The target is a DUF465 domain-containing protein from Pseudomonadota.

Target sequence: MTVESIAVSNNQPVELFDARSRIAHLEAKVEQADYLLAEALDSSVDYEDMLRKMQMAQKTLKEALGQERELMRLA

Starting nanobody (VHH), numbered sequentially along the chain: QVQLVESGGGLVQAGGSLRLSCAASGFTFPPLLMAWYRQAPGKEREWVAAIVVRRGSTKYADSVKGRFTISRDNAKNTVYLQMNSLKPEDTAVYYCYVLSYDDYWGQGTQVTVSA

Computed backbone of the complex, before any changes:
């Protein structure tokens, strides 16, 4: 059995211990970044605004990678 | 380690053409945007053109629209700037910029357009 749930309290961080939950979290972060990239292309008033939105997408992906690297280190 | 290798600058007569290249390597995840900036003596660095890597969408500063074309090699993280109908006002150091895990800048390549 590879499924493991560790949600013990309502305030536990979203750090579930099975692969499906971690994949879902990463997918949500990628989707958030993709939305920001689409908004940068479609809704920006000038290049500076577009760049700012793309940098927000970059930050979202950096946070997701950093969070995964920390989880892998603890495992 | 990330490396940006710029080339293609030089001296050209007004009305002439140049093609700049920026070969980018060593990224830990794909670039989001690749762009060219330029800086003339005594002026602030200004944006020239950008390509959004995932979509291939391009954008240009008004001063170069219709004369410059940014493009990217499909197989590599290499960005180009085709510069046509060059004017003395285009004289500057041209910098490659890559938005990836971090922001990266090239060392610059000099473009000089003589009357």
């Amino acid at each position: 059995m590879t499924v493991e749930s560790i949600a013990v309290s309502n305030n536990q961080p979203v750090e579930l211990f099975d692969a499906r939950s971690r994949i879902a979290h990463l997918e949500a972060k990628v989707e958030q970044a993709d939305y920001l990239l689409a908004e940068a292309l479609d809704s920006s008033v000038d290049y500076e605004d577009m760049l700012r939105k793309m940098q927000m997408a970059q930050k979202t992906l950096k946070e997701a990678l950093g969070q995964e690297r920390e989880l892998m280190r603890l495992a | 380690q990330v490396q940006l290798v710029e080339s293609g600058g030089g001296l050209v007569q007004a009305g002439g053409s140049l093609r700049l290249s920026c070969a980018a390597s060593g990224f830990t995840f794909p670039p989001l945007l690749m762009a060219w900036y330029r800086q003339a003596p005594g002026k602030e660095r200004e944006w020239v053109a950008a390509i959004v890597v995932r979509r291939g969408s391009t954008k240009y500063a008004d001063s170069v629209k219709g004369r410059f074309t940014i493009s990217r090699d499909n197989a590599k993280n290499t960005v180009y700037l085709q510069m046509n109908s060059l004017k003395p006002e285009d004289t500057a150091v041209y910098y490659c910029y890559v938005l990836s895990y971090d922001d990266y800048w090239g060392q610059g390549t000099q473009v000089t357009v003589s009357a």

All structures and binding outcomes described here are computed predictions, and none comes from an experiment.

The first mutant, p.Val52Arg/p.Arg54Ser/p.Leu99Asn, alters CDR2 and CDR3 of the starting nanobody, which is the initial baseline. Binder Val52 rests against target Leu41 and Met54, binder Arg54 forms a salt bridge with target Asp34, and binder Leu99 lies against target Met54, Gln55 and Gln58. The predicted result for binding is a large loss relative to the baseline. No reliable bound structure emerges. Replacing two hydrophobic side chains and removing a charge pair may each contribute, but their effects cannot be separated.

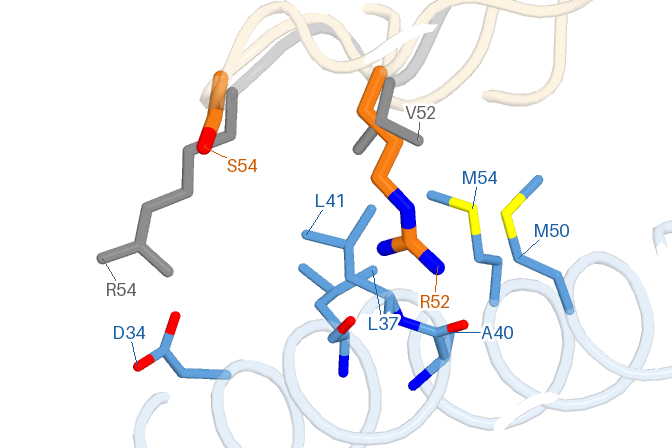
The p.Val52Arg/p.Arg54Ser substitutions are laid onto the baseline pose, with old side chains in gray, new ones in orange and target residues, including Asp34, Leu41 and Met54, in blue. Only one of the repeated predictions is pictured each time, with dashes for its possible hydrogen bonds; the description keeps to bonds found in a majority of the models.

In CDR3, p.Asp103Leu replaces a side chain that hydrogen bonds to target Gln58. With this substitution, the baseline is expected to be roughly matched as a binder, and it stays unchanged. The leucine leans against target Gln58, while binder Tyr101 gains a hydrogen bond to target Arg69. The original hydrogen bond seems either dispensable or offset by these contacts.

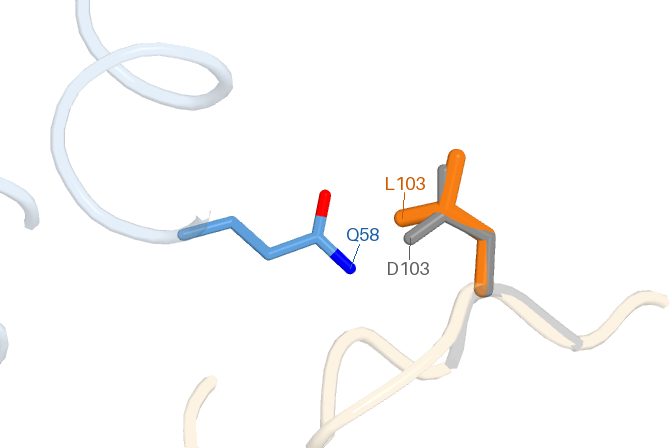
The p.Asp103Leu substitution is shown beside target Gln58, with the old binder laid onto the new pose.

The mutant p.Arg54Phe/p.Tyr101His/p.Asp103Pro changes the partners of target Asp34 and Gln58 just described. It also replaces binder Tyr101, which contacts target Lys62 and Leu65 and makes backbone hydrogen bonds to target Gln58 and Lys62. Upon these substitutions, the complex is predicted to form far less readily. The binder cannot be placed with confidence. The missing positive charge, the smaller ring at position 101 and proline's constraint on the CDR3 backbone are all possible causes.

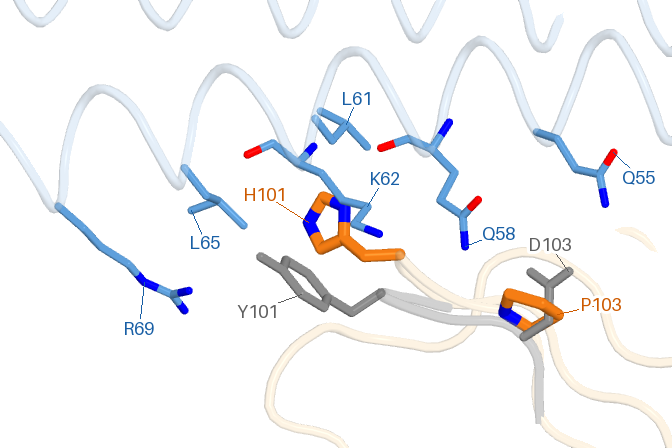
The p.Tyr101His/p.Asp103Pro substitutions are laid onto the baseline pose near target Gln58, Lys62 and Leu65.

In CDR1, p.Ala35Leu enlarges a residue that only grazes target Tyr47. Its computed effect on binding is favorable, and the mutant becomes the baseline. The leucine reaches target Met54, although binder Lys59 leaves target Met50 and binder Ser100 loses its backbone hydrogen bond to target Gln58. The longer aliphatic side chain probably fills hydrophobic space that alanine leaves empty.

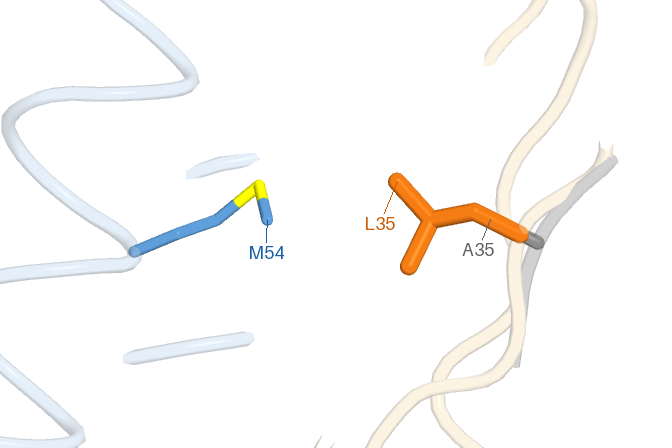
The p.Ala35Leu substitution is shown with target Met54, with the old binder laid onto the new pose.

On this baseline, p.Arg54Ser removes the CDR2 arginine that touches target Val30 and pairs with target Asp34. When introduced alone, it is predicted to impair binding. Serine still hydrogen bonds to target Asp34, and binder Leu99 gains contact with target Leu37. A short neutral donor apparently cannot replace arginine's charge and reach at this acidic site.

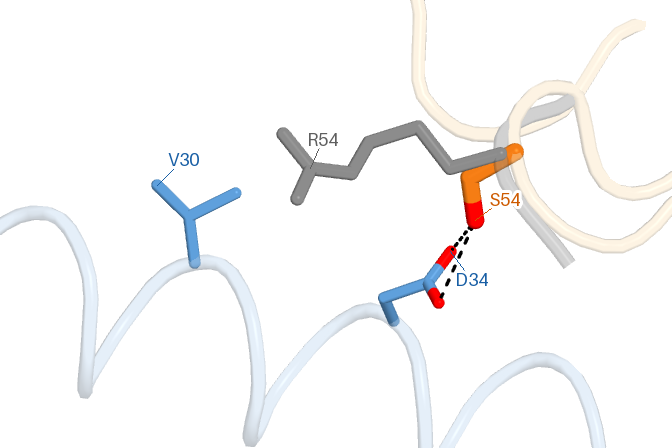
The p.Arg54Ser substitution appears with target Val30 and Asp34.

The mutant p.Val52Phe/p.Asp102Leu/p.Asp103Gln replaces a valine now seated against target Leu37, Ala38 and Leu41. Both CDR3 aspartates brush target Gln58, and binder Asp102 also skims target Lys62. Modelled binding shows a large loss against the baseline, with no dependable pose. The phenyl ring may crowd the target helix, though the CDR3 substitutions could share the cost.

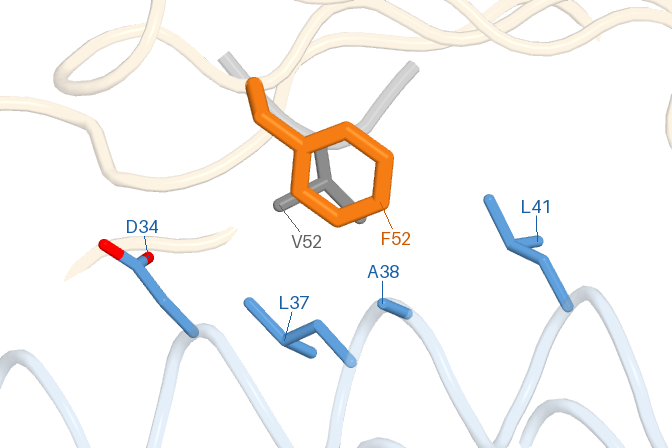
The p.Val52Phe substitution is drawn with target Asp34, Leu37, Ala38 and Leu41.

The single substitution p.Val52Tyr changes the same valine facing target Leu37, Ala38 and Leu41. If it is made, the baseline is expected to remain the better binder. Tyrosine hydrogen bonds to target Asp34 and keeps contact with target Leu37 and Ala38, while binder Ser57 takes up contact with target Leu41. Binder Lys59 regains target Met50 but loses a hydrogen bond to the backbone of target Leu41. Accommodating the large ring may cost more than its hydrogen bond returns.

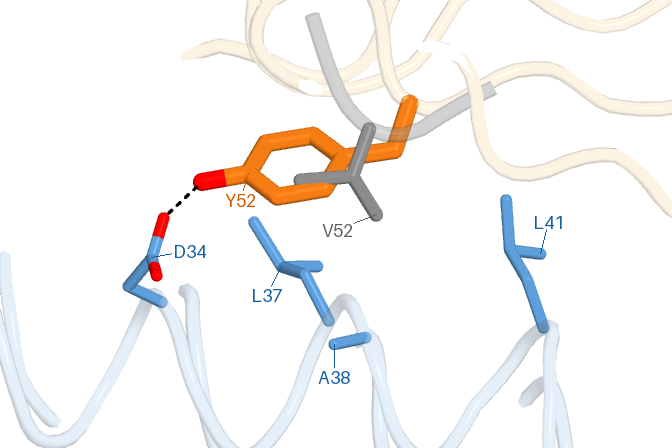
The p.Val52Tyr substitution is shown among target Asp34, Leu37, Ala38 and Leu41.

The mutant p.Leu32Phe/p.Val52His/p.Asp103Asn changes a residue in each CDR. Binder Leu32 touches target Leu37, the valine contacts target Leu37, Ala38 and Leu41, and the aspartate scarcely reaches target Gln58. With these substitutions, the complex is predicted to form more readily, and all three join p.Ala35Leu in the baseline.

Binder Phe32 spreads across target Val30, Asp34, Leu37 and Leu61, a largely hydrophobic surface suited to an aromatic ring. Binder His52 hydrogen bonds to both the backbone and side chain of target Asp34 while resting on target Leu37 and Ala38, and binder Asn103 hydrogen bonds to target Gln58. Among other adjustments, binder Arg54 gains a salt bridge to target Glu31, and binder Phe29 leaves target Leu65. Broader packing and added polar contacts plausibly explain the gain, but this mutant cannot assign it to any one substitution.

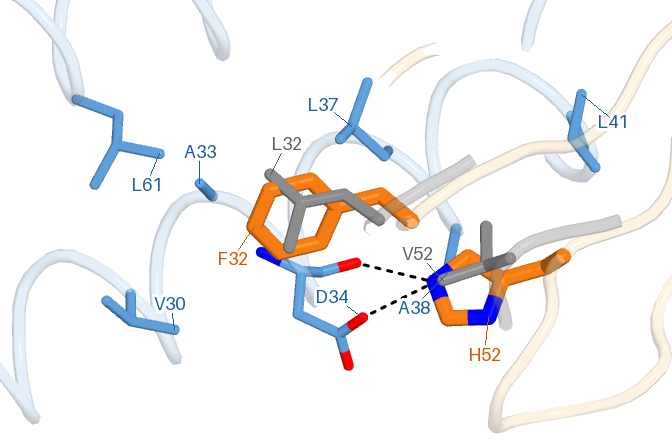
The p.Leu32Phe/p.Val52His substitutions appear with target residues including Val30, Asp34, Leu37, Ala38 and Leu61.

Next, p.Asn103Glu replaces the amide that hydrogen bonds to target Gln58 with a longer, acidic side chain. The predicted effect on binding is unfavorable. Glutamate hardly meets target Gln58, binder Ser100 loses its restored backbone bond to that residue, and binder Phe29 leaves target Val30. Since leucine is tolerated here in the starting design, the cost may reflect glutamate's combined length and charge unsettling the loop, beyond the loss of a side-chain bond.

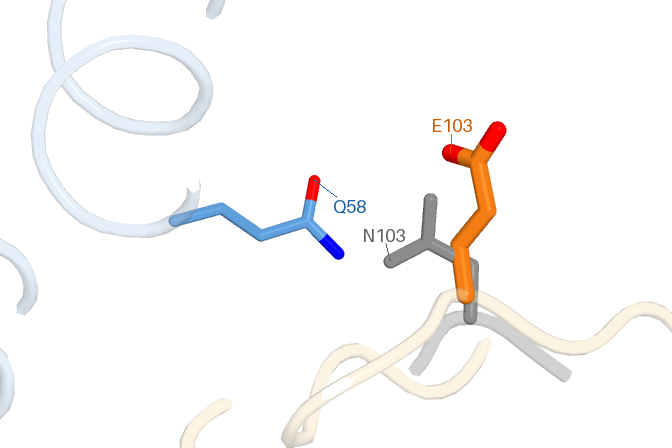
The p.Asn103Glu substitution is drawn beside target Gln58.

The substitution p.His52Arg removes the imidazole that bonds to target Asp34 and lies on target Leu37 and Ala38. In this binder, it severely impairs predicted binding. The arginine contacts target Leu37, Ala38 and Leu41 and forms a salt bridge with target Asp34, but binder Arg54 loses its own bridge to that aspartate, and binder Ala50 separates from target Leu41. The new charge appears to displace an existing partner while sacrificing histidine's bond to the target backbone.

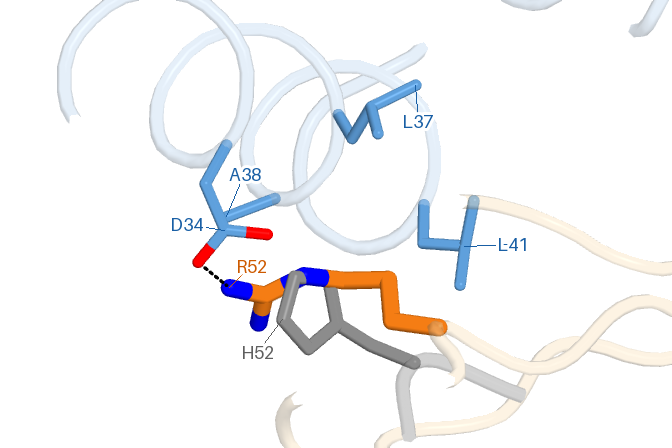
The p.His52Arg substitution is shown with target Asp34, Leu37, Ala38 and Leu41.

With p.His52Tyr, a larger aromatic ring takes histidine's place against target Asp34, Leu37 and Ala38. The computed result is a large loss of binding relative to the baseline. Tyrosine hydrogen bonds to target Asp34, though not to its backbone. The binder shifts, its Phe29 and Phe32 both losing target Val30 and the latter also losing target Leu37. As with the earlier tyrosine mutant, the ring is probably too large for the site.

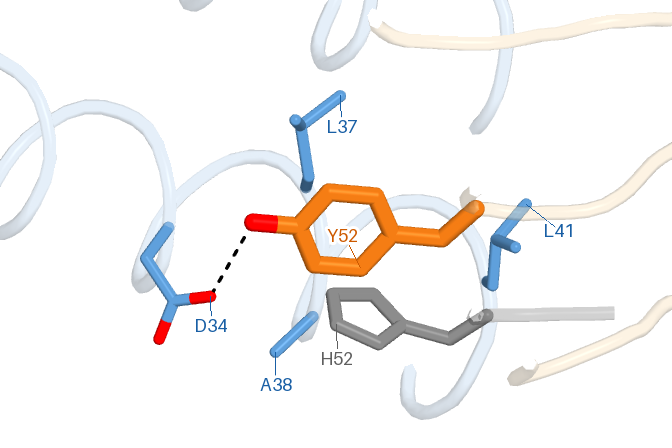
The p.His52Tyr substitution appears beside target Asp34, Leu37, Ala38 and Leu41.

In p.Ala50Trp/p.Lys59Leu/p.Tyr101Gln, the outgoing alanine touches target Leu41, and the lysine touches target Leu41 and Met50. The tyrosine covers target Leu61, Lys62 and Leu65 and makes a backbone hydrogen bond to target Gln58. If these substitutions are made, the baseline is predicted to be by far the better binder. No trustworthy complex is obtained, so crowding by tryptophan and loss of the tyrosine's broad packing remain conjectures.

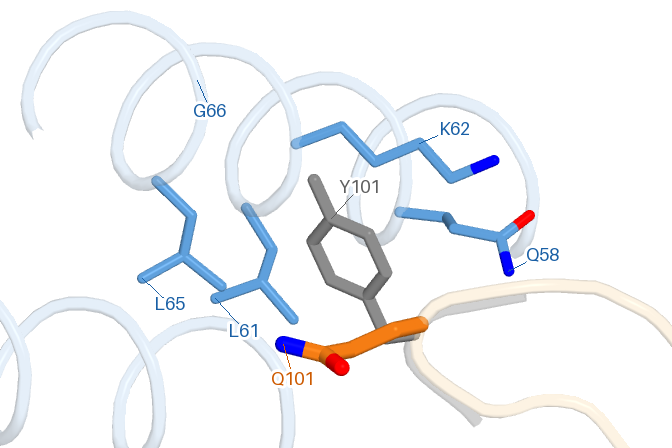
The p.Tyr101Gln substitution is laid onto the baseline pose near target Gln58, Leu61, Lys62 and Leu65.

The mutant p.Phe29Pro/p.Ala50Leu/p.Ser100His alters residues that respectively touch target Val30, touch target Leu41 and bond through the backbone to target Gln58. Upon these changes, the complex is expected to form much less readily. Its geometry is too uncertain to assign contacts. Proline may reshape CDR1, and the larger side chains at binder positions 50 and 100 may not fit.

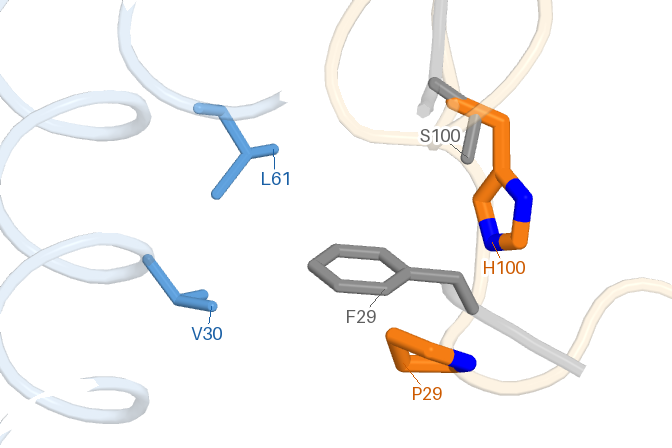
The p.Phe29Pro/p.Ser100His substitutions are laid onto the baseline pose with target Val30 and Leu61.

The mutant p.Pro31Ile/p.His52Lys/p.Leu99Lys replaces a CDR1 proline without lasting target contact, the histidine bonded to target Asp34, and a leucine nestled against target Leu37, Met54 and Gln58. The modelled effect on binding is strongly unfavorable, and no well-defined pose results. Placing a charge among mostly hydrophobic neighbors at position 99 is a plausible penalty, as are losing the histidine and altering the shape of CDR1.

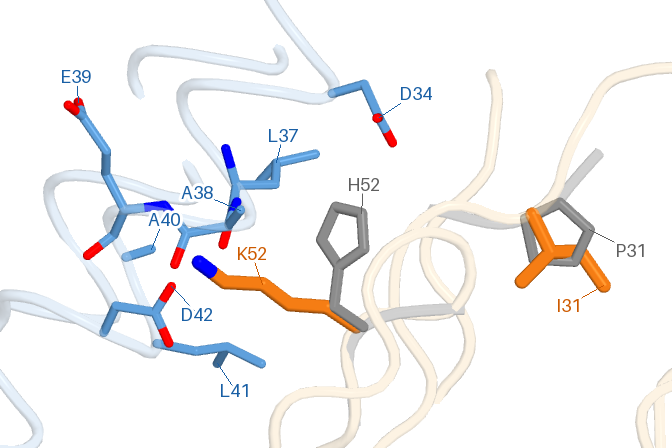
The p.Pro31Ile/p.His52Lys substitutions are laid onto the baseline pose near target Asp34, Leu37, Ala38 and Leu41.

The substitution p.His52Glu puts a carboxylate where histidine meets target Asp34, Leu37 and Ala38. Introduced into the baseline, it is predicted to impair binding greatly. Glutamate still touches target Leu37 but sits close to the negative charge of target Asp34, and binder Arg54 loses its bridge to target Glu31. Repulsion in place of hydrogen bonding is the likely cause.

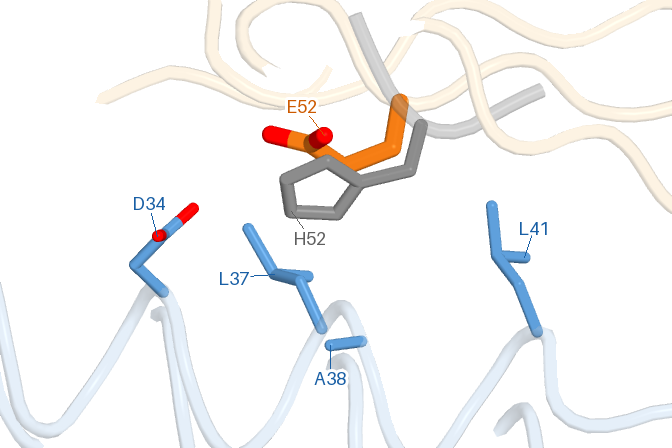
The p.His52Glu substitution is drawn among target Asp34, Leu37, Ala38 and Leu41.

The mutant p.Leu35Ala/p.His52Val/p.Arg55Lys returns the leucine on target Met54 and the histidine on target Asp34 to their starting identities. It also replaces binder Arg55, which pairs with target Asp34 and touches target Ala38. Predicted binding shows a large loss against the baseline. Alanine makes no stable contact, valine touches target Leu37 and Leu41 without histidine's hydrogen bonds, and lysine lies along target Asp34 while bridging to target Glu31. This agrees with the earlier evidence for binder Leu35 and His52, although the lysine's share is unknown.

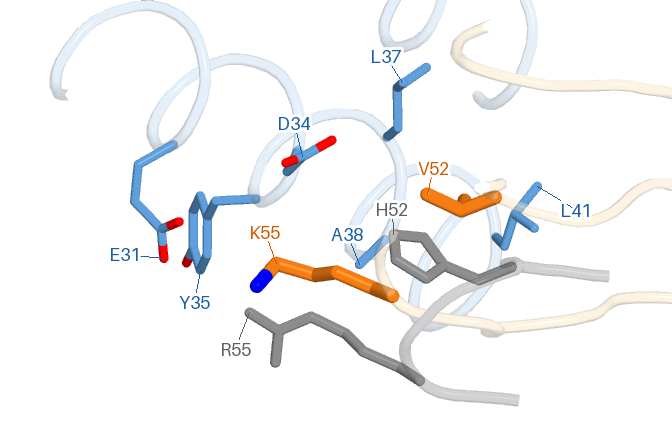
The p.His52Val/p.Arg55Lys substitutions appear with target residues including Glu31, Asp34, Leu37 and Leu41.

In p.Arg55Ser/p.Asp102Gly/p.Asn103Lys, the outgoing residues respectively form a salt bridge with target Asp34, a salt bridge with target Lys62 and a hydrogen bond with target Gln58. With these substitutions, the baseline is expected to be about equalled as a binder, and it is retained. Serine grazes target Ala38, glycine scarcely reaches target Gln58, and lysine rests against that glutamine. Binder Ser57 gains a hydrogen bond to target Asp42. The lost polar contacts may contribute little, or the new contacts may compensate.

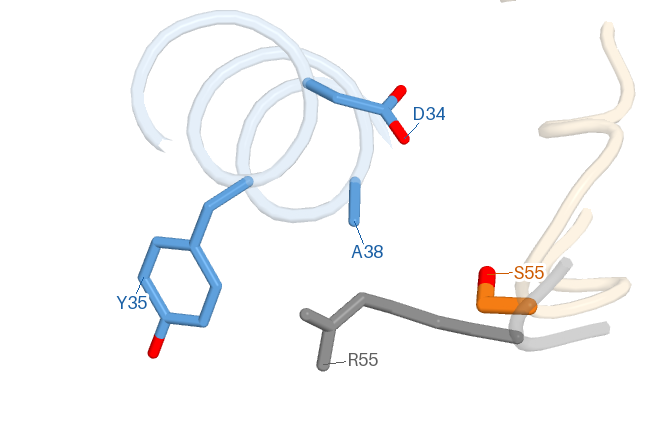
The p.Arg55Ser substitution is shown with target Asp34, Tyr35 and Ala38.

The best design overall carries p.Leu32Phe/p.Ala35Leu/p.Val52His/p.Asp103Asn. It is predicted to bind far better than the starting nanobody, with moderate confidence in the modelled interface.

Final sequence: QVQLVESGGGLVQAGGSLRLSCAASGFTFPPFLMLWYRQAPGKEREWVAAIHVRRGSTKYADSVKGRFTISRDNAKNTVYLQMNSLKPEDTAVYYCYVLSYDNYWGQGTQVTVSA

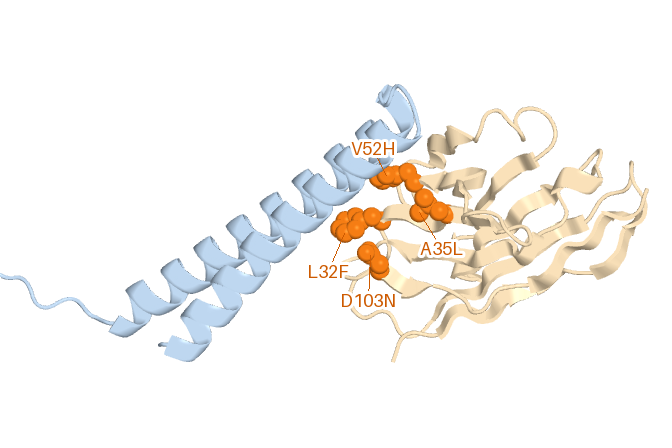
The whole final complex is shown with the target in pale blue, the binder in pale orange and the side chains that differ from the start as orange spheres.

The predictions favor a binder that covers the hydrophobic face of the target's helices. Binder Leu35 reaches target Met54, and binder Phe32, never tested alone, spans target Val30, Leu37 and Leu61. Binder Leu33, Leu99 and Tyr101 extend this surface, while framework Tyr37 and Trp47 meet target Tyr47. At the acidic patch of target Glu31 and Asp34, the predictions favor a compact, hydrogen-bonding histidine at binder position 52 and a long, positively charged arginine at 54. Binder positions 55, 102 and 103 appear more tolerant.

The predictions disfavor tyrosine, arginine or glutamate at binder position 52, serine at 54 and glutamate at 103. Bulk at binder position 50, polar residues at 99 and replacement of the tyrosine at 101 also look risky, although that evidence comes only from combined substitutions.